User: The target is a PadR family transcriptional regulator from Streptomyces sp. NBC_01455: MTNIRLTKPTIAVLEALLAATAEAPAWGLSICRDADLGPGTVYPILDRLAERGWVTSREETGPHPGRPPRRFYELTGAGRQQVKSALQVRRTRRFGMGLAGGAS

The starting binder is a nanobody, numbered sequentially along its chain: QVQLVESGGRLVQTGGSLRLSCAASGDNLTTYLMGWFRQAPGKEREFVAAIIWKDGKTYYADSVAGRFTISRDNAKNTVALQMNSLKPEDTAIYYCAALAKDPSGRWSDYWGQGTQVTVSS

Here is the predicted structure of the unmutated complex.
């Protein structure tokens, strides 16, 4: 089985997506803020996650006076499972220091 | 109440240069980033360039890297985009954008009305 390495920036983007809700959906610039990353890092990560089927997006359809429609991003079912696995491995590494890094 | 005002869009020849400017009116915001997006006819809005306010770090889309340079002015909440070696595919409406927090602590994105850049072959 091929290991998948999730970089710190990718984990930060995934954490921002996991925290999003229908009432506070994630979009490109809000992900930059929440992950503390620039758009030149965040947008390529989102493209890669979408290519892998972990993320999907939709254009805002409700009212947005004074600005263009946002593009909202959300984790797919497959993406949510993968990110939960990766975060659990990351938490074990931070606390226990006994589990080898990376993908399990 | 925050207004972003772009200027500098016009018609230029392929290979030409153009400088866009953007000023934010009002100084009640805590800015996280300012930058530029563009939208060509029939295409989705795409990221062009941005600067992170607290450390001055800049980011560029791959399609413009090495040709465009974003900079901050000496004036607060002001950015410029120097566009060199322009190509017809750079033709678009260019929007200045900011992600900032207002005095009540609420985050929002702020956008200008856009400035047309047309690059003729």
């Amino acid at each position: 089985m091929t290991n998948i390495r999730l970089t710190k920036p990718t984990i930060a983007v995934l954490e921002a997506l996991l925290a999003a809700t229908a009432e506070a959906p994630a979009w490109g610039l809000s992900i930059c803020r929440d992950a503390d990353l620039g758009p030149g890092t965040v947008y390529p990560i989102l493209d890669r996650l979408a290519e892998r089927g972990w993320v999907t997006s939709r254009e805002e359809t409700g009212p947005h006076p004074g600005r263009p429609p946002r593009r909202f991003y959300e984790l797919t079912g497959a993406g949510r499972q993968q990110v939960k696995s990766a975060l659990q491995v990351r938490r074990t590494r931070r606390f226990g220091m006994g589990l080898a890094g990376g993908a399990s | 109440q925050v207004q972003l005002v772009e200027s500098g869009g016009r018609l230029v020849q392929t290979g030409g240069s153009l400088r866009l400017s953007c000023a934010a009116s009002g100084d009640n915001l805590t800015t996280y980033l300012m930058g530029w997006f563009r939208q060509a006819p029939g295409k989705e809005r795409e990221f062009v360039a941005a600067i992170i306010w607290k450390d001055g770090k800049t980011y560029y889309a791959d399609s413009v890297a090495g040709r465009f340079t974003i900079s901050r002015d000496n004036a607060k909440n002001t950015v410029a985009l120097q566009m060199n070696s322009l190509k017809p595919e750079d033709t678009a409406i260019y929007y200045c954008a900011a992600l900032a927090k207002d005095p009540s602590g609420r985050w929002s994105d702020y956008w200008g009305q856009g400035t047309q850049v047309t690059v003729s072959s």

How does it sit on the target?

Advisor: All structures and outcomes here are computed, with each effect judged at the modelled interface rather than measured. The binder's Tyr32, Leu99 and Trp107 gather around the target's helical Arg33, and its Leu33, Phe37, Phe47 and Tyr59 cover a patch including Leu29, Pro39 and Tyr43. The binder's Arg45 and Trp111 rest against the target's loop at Pro68, while its Glu44 and Asp109 form salt bridges with Arg71 and Arg70, respectively.

User: For the first trial, does Leu99His in CDR3 make the binder less sticky?

Advisor: Yes, it is predicted to be far less sticky. Leucine lies against the target's Trp27, Leu29 and Arg33, whereas histidine yields no reliable binding arrangement. A polar ring probably suits this greasy spot poorly. The starting design remains the incumbent, the best so far.

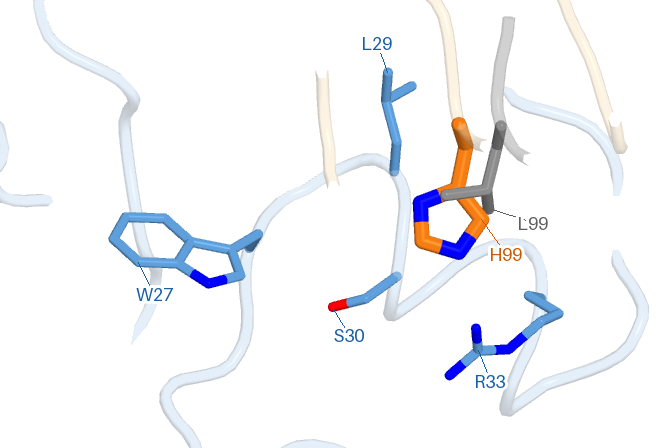
Leu99His beside the target's Trp27, Leu29, Ser30 and Arg33, with the old side chain gray, the new one orange and target residues blue. The close-ups each come from a single predicted structure, whose polar contacts are dashed; the description keeps to bonds found in a majority of the models.

User: Would Ser108Ala, also in CDR3, bind any differently from the incumbent?

Advisor: No, essentially no differently in the prediction. Serine only grazes the target's Arg70, and alanine makes no lasting contact. A salt bridge appears between the binder's Lys54 and the target's Asp36, without net benefit. Ser108 stays.

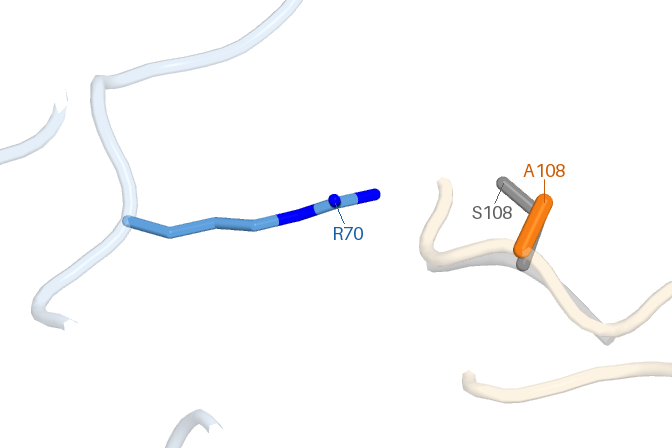
Ser108Ala with the target's Arg70.

User: Should Lys54Asn in CDR2 be considered a gain-of-binding mutation?

Advisor: No, it is computed to be neutral. Neither lysine nor asparagine holds a steady contact with the target here, so little seems at stake. The incumbent stands.

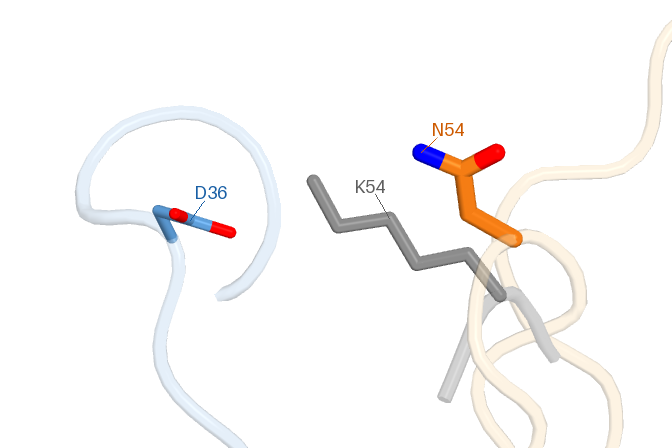
Lys54Asn with the target's Asp36.

User: Claim: Tyr32Gly in CDR1 makes a better binder. Agree or disagree?

Advisor: Disagree; it is expected to bind much worse. Tyrosine leans on the target's Arg33, and with glycine the complex cannot be modelled confidently. Removing the ring likely takes away a surface that arginine needs. Tyr32 stays.

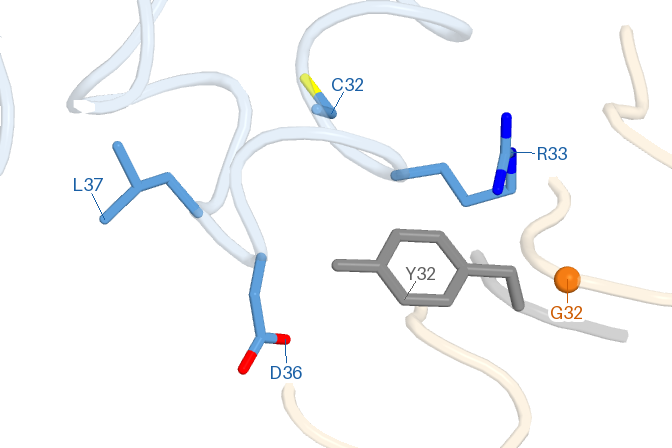
Tyr32Gly near the target's Cys32, Arg33, Asp36 and Leu37.

User: Should I expect Leu99Thr to leave binding intact, or change it?

Advisor: Expect a large change for the worse. Leucine's contacts with the target's Trp27, Leu29 and Arg33 give way to an uncertain pose. Threonine is shorter and more polar, and plausibly cannot fill the space. Leu99 stays.

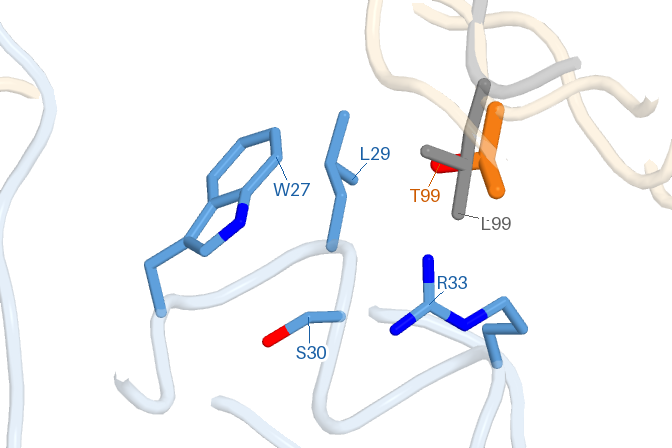
Leu99Thr among the target's Trp27, Leu29, Ser30 and Arg33.

User: Estimate whether Asp109Glu in CDR3 improves, impairs or maintains binding.

Advisor: It likely improves predicted binding. Aspartate touches the target's Trp27 and forms a salt bridge with Arg70. Glutamate trades that bridge for packing against Arg70, keeps Trp27, and reaches Leu29, hydrogen bonding to its backbone. The extra methylene seems to bring the carboxylate to the start of the helix, where backbone NH groups often welcome an acid. The binder's Leu99 also gains Ser30 and its Trp111 gains Arg70, though its Phe47 loses Tyr43. This becomes the incumbent.

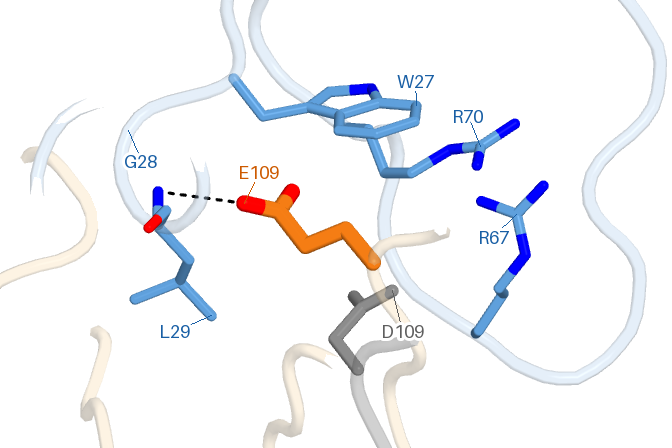
Asp109Glu with the target's Trp27, Gly28, Leu29, Arg67 and Arg70.

User: With Asp55Arg in CDR2, does the binder become less sticky?

Advisor: No, it is modelled as stickier. Neither residue steadily touches the target, so contacts do not explain the gain. The charge reversal might act at a distance, but that is conjecture. Arg55 joins Glu109 in the incumbent.

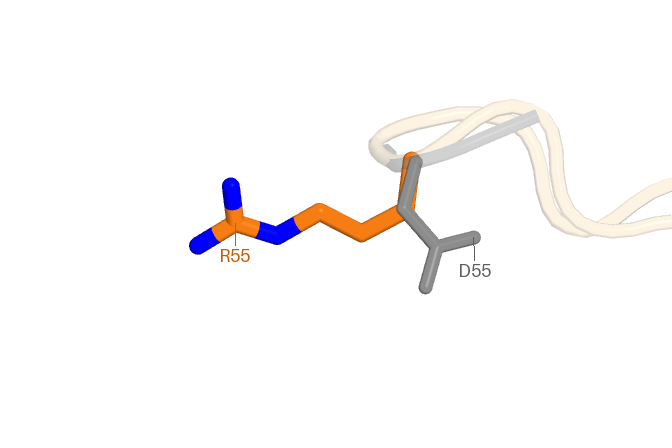
Asp55Arg, with no target residue close enough to be drawn.

User: Would Tyr32Trp bind any differently?

Advisor: Yes, far more weakly by prediction. Tryptophan keeps the contact with the target's Arg33 and adds Cys32, while the binder's Leu99 and Glu109 pick up packing on Trp27 and Arg70, respectively. These additions do not account for the loss; perhaps the larger ring fits awkwardly. Tyr32 stays.

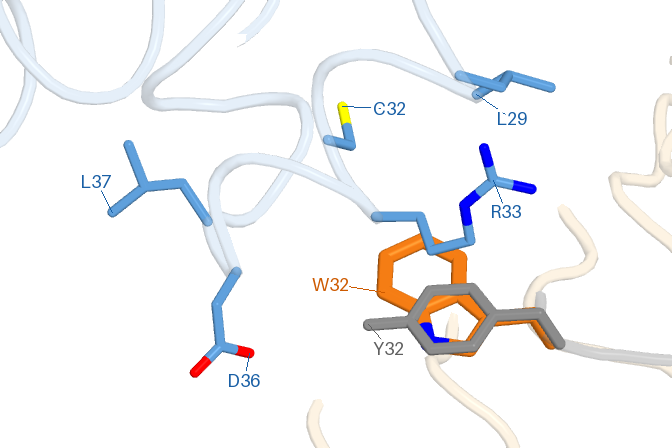
Tyr32Trp beside the target's Leu29, Cys32, Arg33, Asp36 and Leu37.

User: Is Glu109Phe a gain-of-binding mutation?

Advisor: No, it is predicted to lose binding heavily. Glutamate sits against the target's Trp27 and Leu29, hydrogen bonds to Leu29's backbone, and here also makes a hydrogen bond to Arg70 through its own backbone. With phenylalanine, no convincing pose emerges. Its bulky ring cannot replace the carboxylate's bond, which may be why. Glu109 stays.

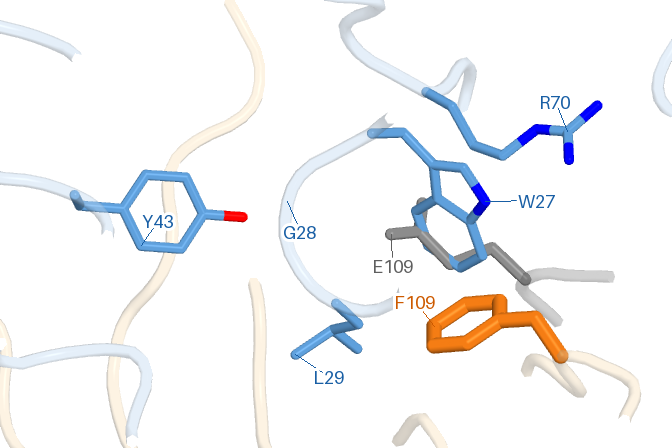
Glu109Phe with the target's Trp27, Gly28, Leu29, Tyr43 and Arg70.

User: Claim: Ile52Arg in CDR2 beats the incumbent. Agree or disagree?

Advisor: Agree, it is computed to bind better. Isoleucine has no stable partner, while arginine forms a salt bridge with Asp36 in a target loop. A long, positive side chain apparently recruits an acid that isoleucine leaves unused. The incumbent now carries Arg52, Arg55 and Glu109.

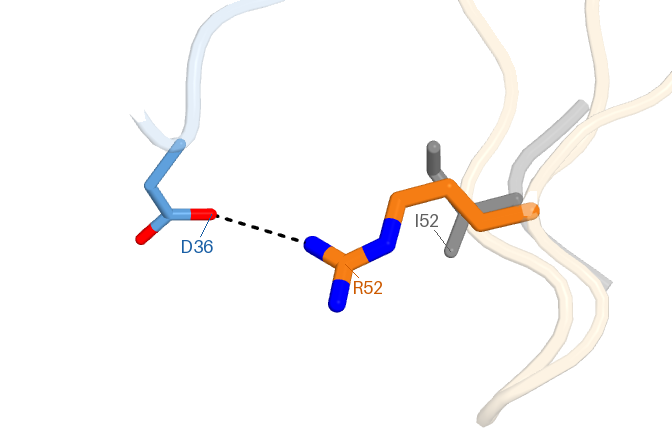
Ile52Arg with the target's Asp36.

User: Should Leu99Ile leave binding intact, or change it?

Advisor: It changes predicted binding, much for the worse. Isoleucine retains the target's Leu29 and Arg33 but loses Ser30. New contacts elsewhere, from the binder's Tyr32 to Asp36, Ala50 to Pro39 and Glu109 to Arg70, do not compensate. Alongside histidine and threonine, this suggests the site needs leucine's shape as well as its greasiness. Leu99 stays.

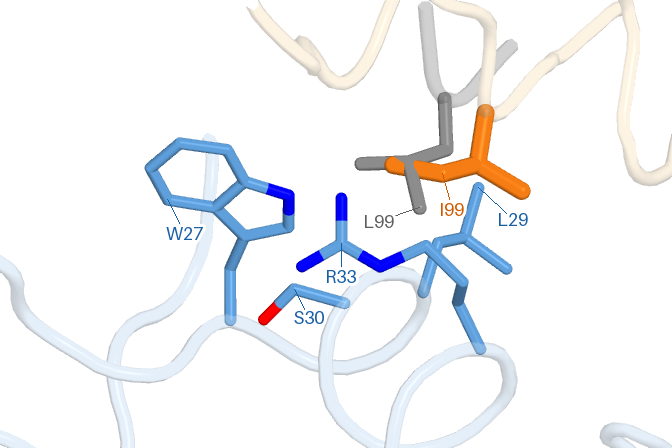
Leu99Ile among the target's Trp27, Leu29, Ser30 and Arg33.

User: Does Trp107Gly in CDR3 improve, impair or maintain binding?

Advisor: It likely impairs modelled binding severely. Tryptophan rests on the target's Arg33, and glycine leaves the binder without a dependable placement. Aromatic faces pair well with arginine, so losing the ring is a plausible cause. Trp107 stays.

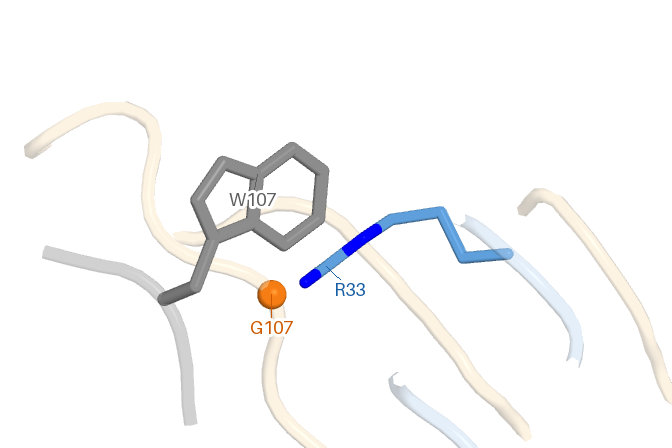
Trp107Gly with the target's Arg33.

User: Does Tyr32Gln make the binder less sticky?

Advisor: Yes, far less sticky in the prediction. Glutamine still lies against the target's Arg33 and even hydrogen bonds to it, and the binder's Arg52 gains a hydrogen bond to the backbone of Cys32. Since glycine and tryptophan also fare badly, the position seems to prefer an aromatic ring of tyrosine's size. The incumbent stands.

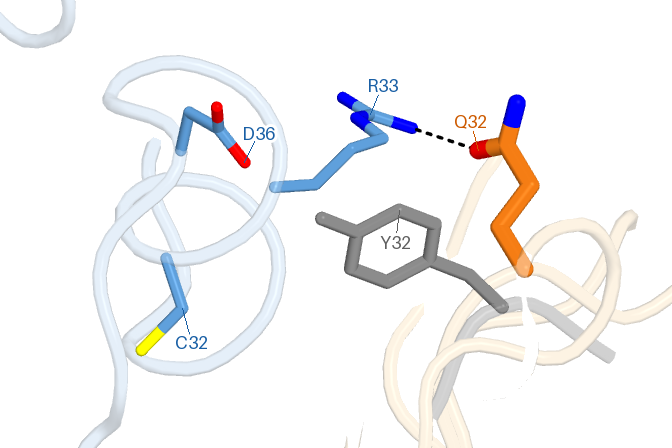
Tyr32Gln near the target's Cys32, Arg33 and Asp36.

User: Would Ser108Tyr bind any differently?

Advisor: Yes, it is expected to bind much more weakly. In this incumbent, serine hydrogen bonds to the target's Arg70; tyrosine produces no trustworthy pose. Alanine is tolerated in the starting design, so crowding is a likelier cause than the lost bond alone. Ser108 stays.

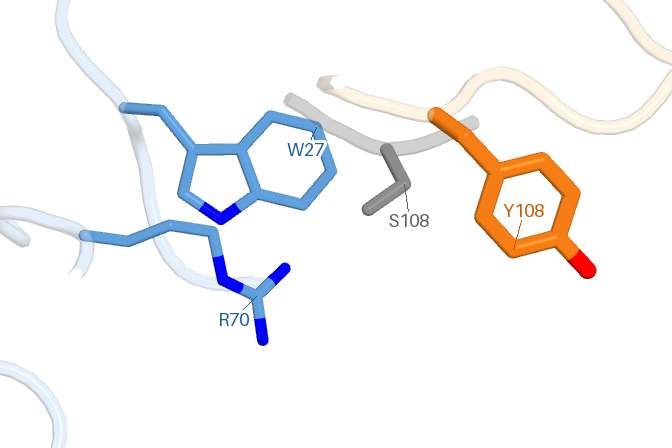
Ser108Tyr with the target's Trp27 and Arg70.

User: Should Glu109Tyr count as a gain of binding?

Advisor: No, the computed loss is large. Glutamate packs against the target's Trp27 and Leu29 and bonds to the latter's backbone, but with tyrosine the binder finds no settled position. As with phenylalanine, a ring seems a poor substitute for a slender acid. Glu109 stays.

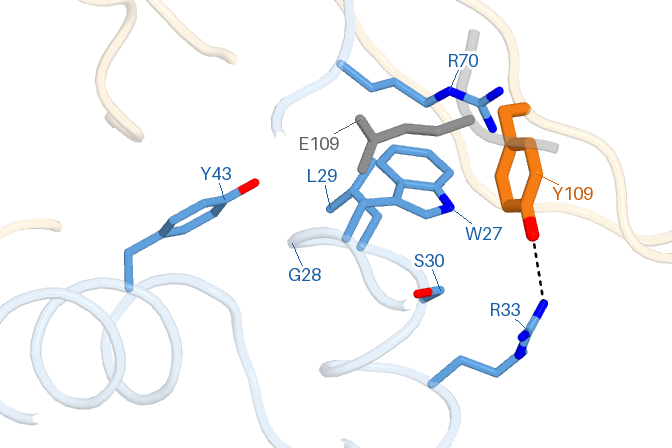
Glu109Tyr with the target's Trp27, Gly28, Leu29, Ser30, Arg33, Tyr43 and Arg70.

User: Claim: Arg52Lys makes a better binder. Agree or disagree?

Advisor: Disagree; predicted binding is about equal. Lysine preserves the salt bridge with the target's Asp36, suggesting that either long, positive side chain serves. Arg52 stays.

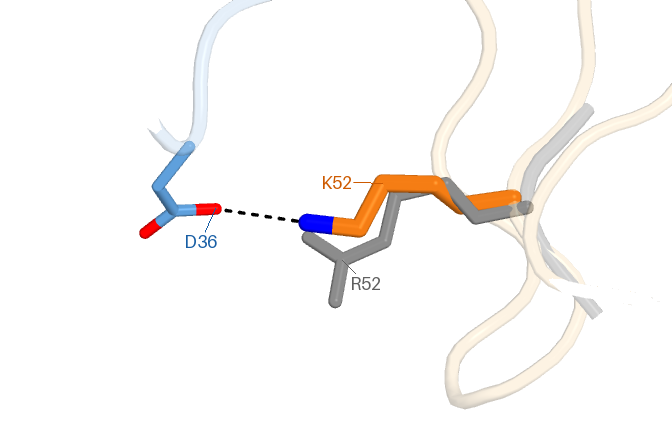
Arg52Lys with the target's Asp36.

User: Should I expect Trp107Pro to leave binding intact, or change it?

Advisor: Expect a change, greatly for the worse. Tryptophan's contact with the target's Arg33 goes, and no credible pose is found. Proline stiffens the backbone and glycine loosens it, yet both fare badly, which points to the missing aromatic face. Trp107 stays.

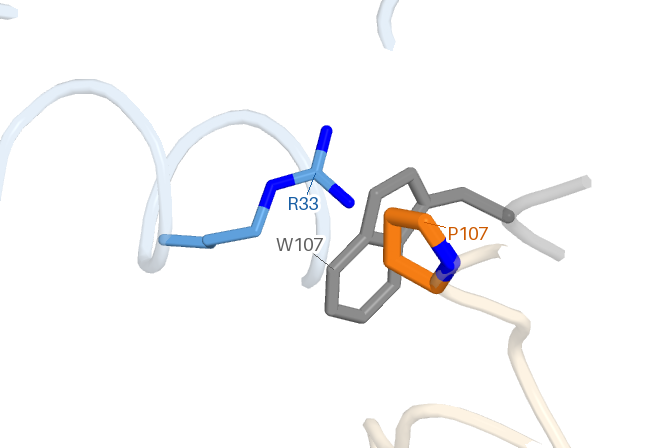
Trp107Pro with the target's Arg33.

User: Which design is best overall?

Advisor: The one carrying Ile52Arg, Asp55Arg and Asp109Glu, which has a confidently modelled interface and is predicted to bind far better than the start: QVQLVESGGRLVQTGGSLRLSCAASGDNLTTYLMGWFRQAPGKEREFVAAIRWKRGKTYYADSVAGRFTISRDNAKNTVALQMNSLKPEDTAIYYCAALAKDPSGRWSEYWGQGTQVTVSS

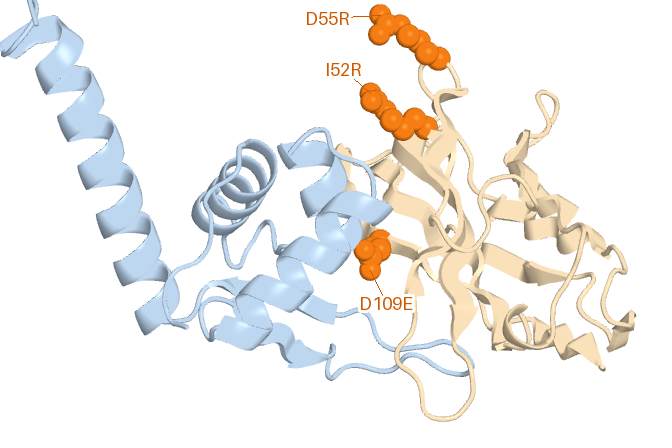
The whole final complex, with the target pale blue, the binder pale orange and side chains that differ from the start as orange spheres.

User: What does this target want from a binder?

Advisor: The predictions favor enclosing the target's Arg33 with the binder's Tyr32, Trp107 and Leu99, the last also fitting against Leu29 and Ser30. They favor glutamate at binder position 109, reaching the backbone of the target's Leu29, arginine or lysine at 52 facing Asp36, and a small residue at 108 beside Arg70. Arginine at 55 helps for reasons the contacts leave open. Binder residues such as Phe37, Phe47, Tyr59 and Trp111 supply further packing, though no trial tests them.

The predictions argue against rings at 108 or 109, stripping the ring from 32 or 107, and even conservative swaps such as Tyr32Trp and Leu99Ile. Around the target's Arg33, they appear to reward exact fit over extra contacts.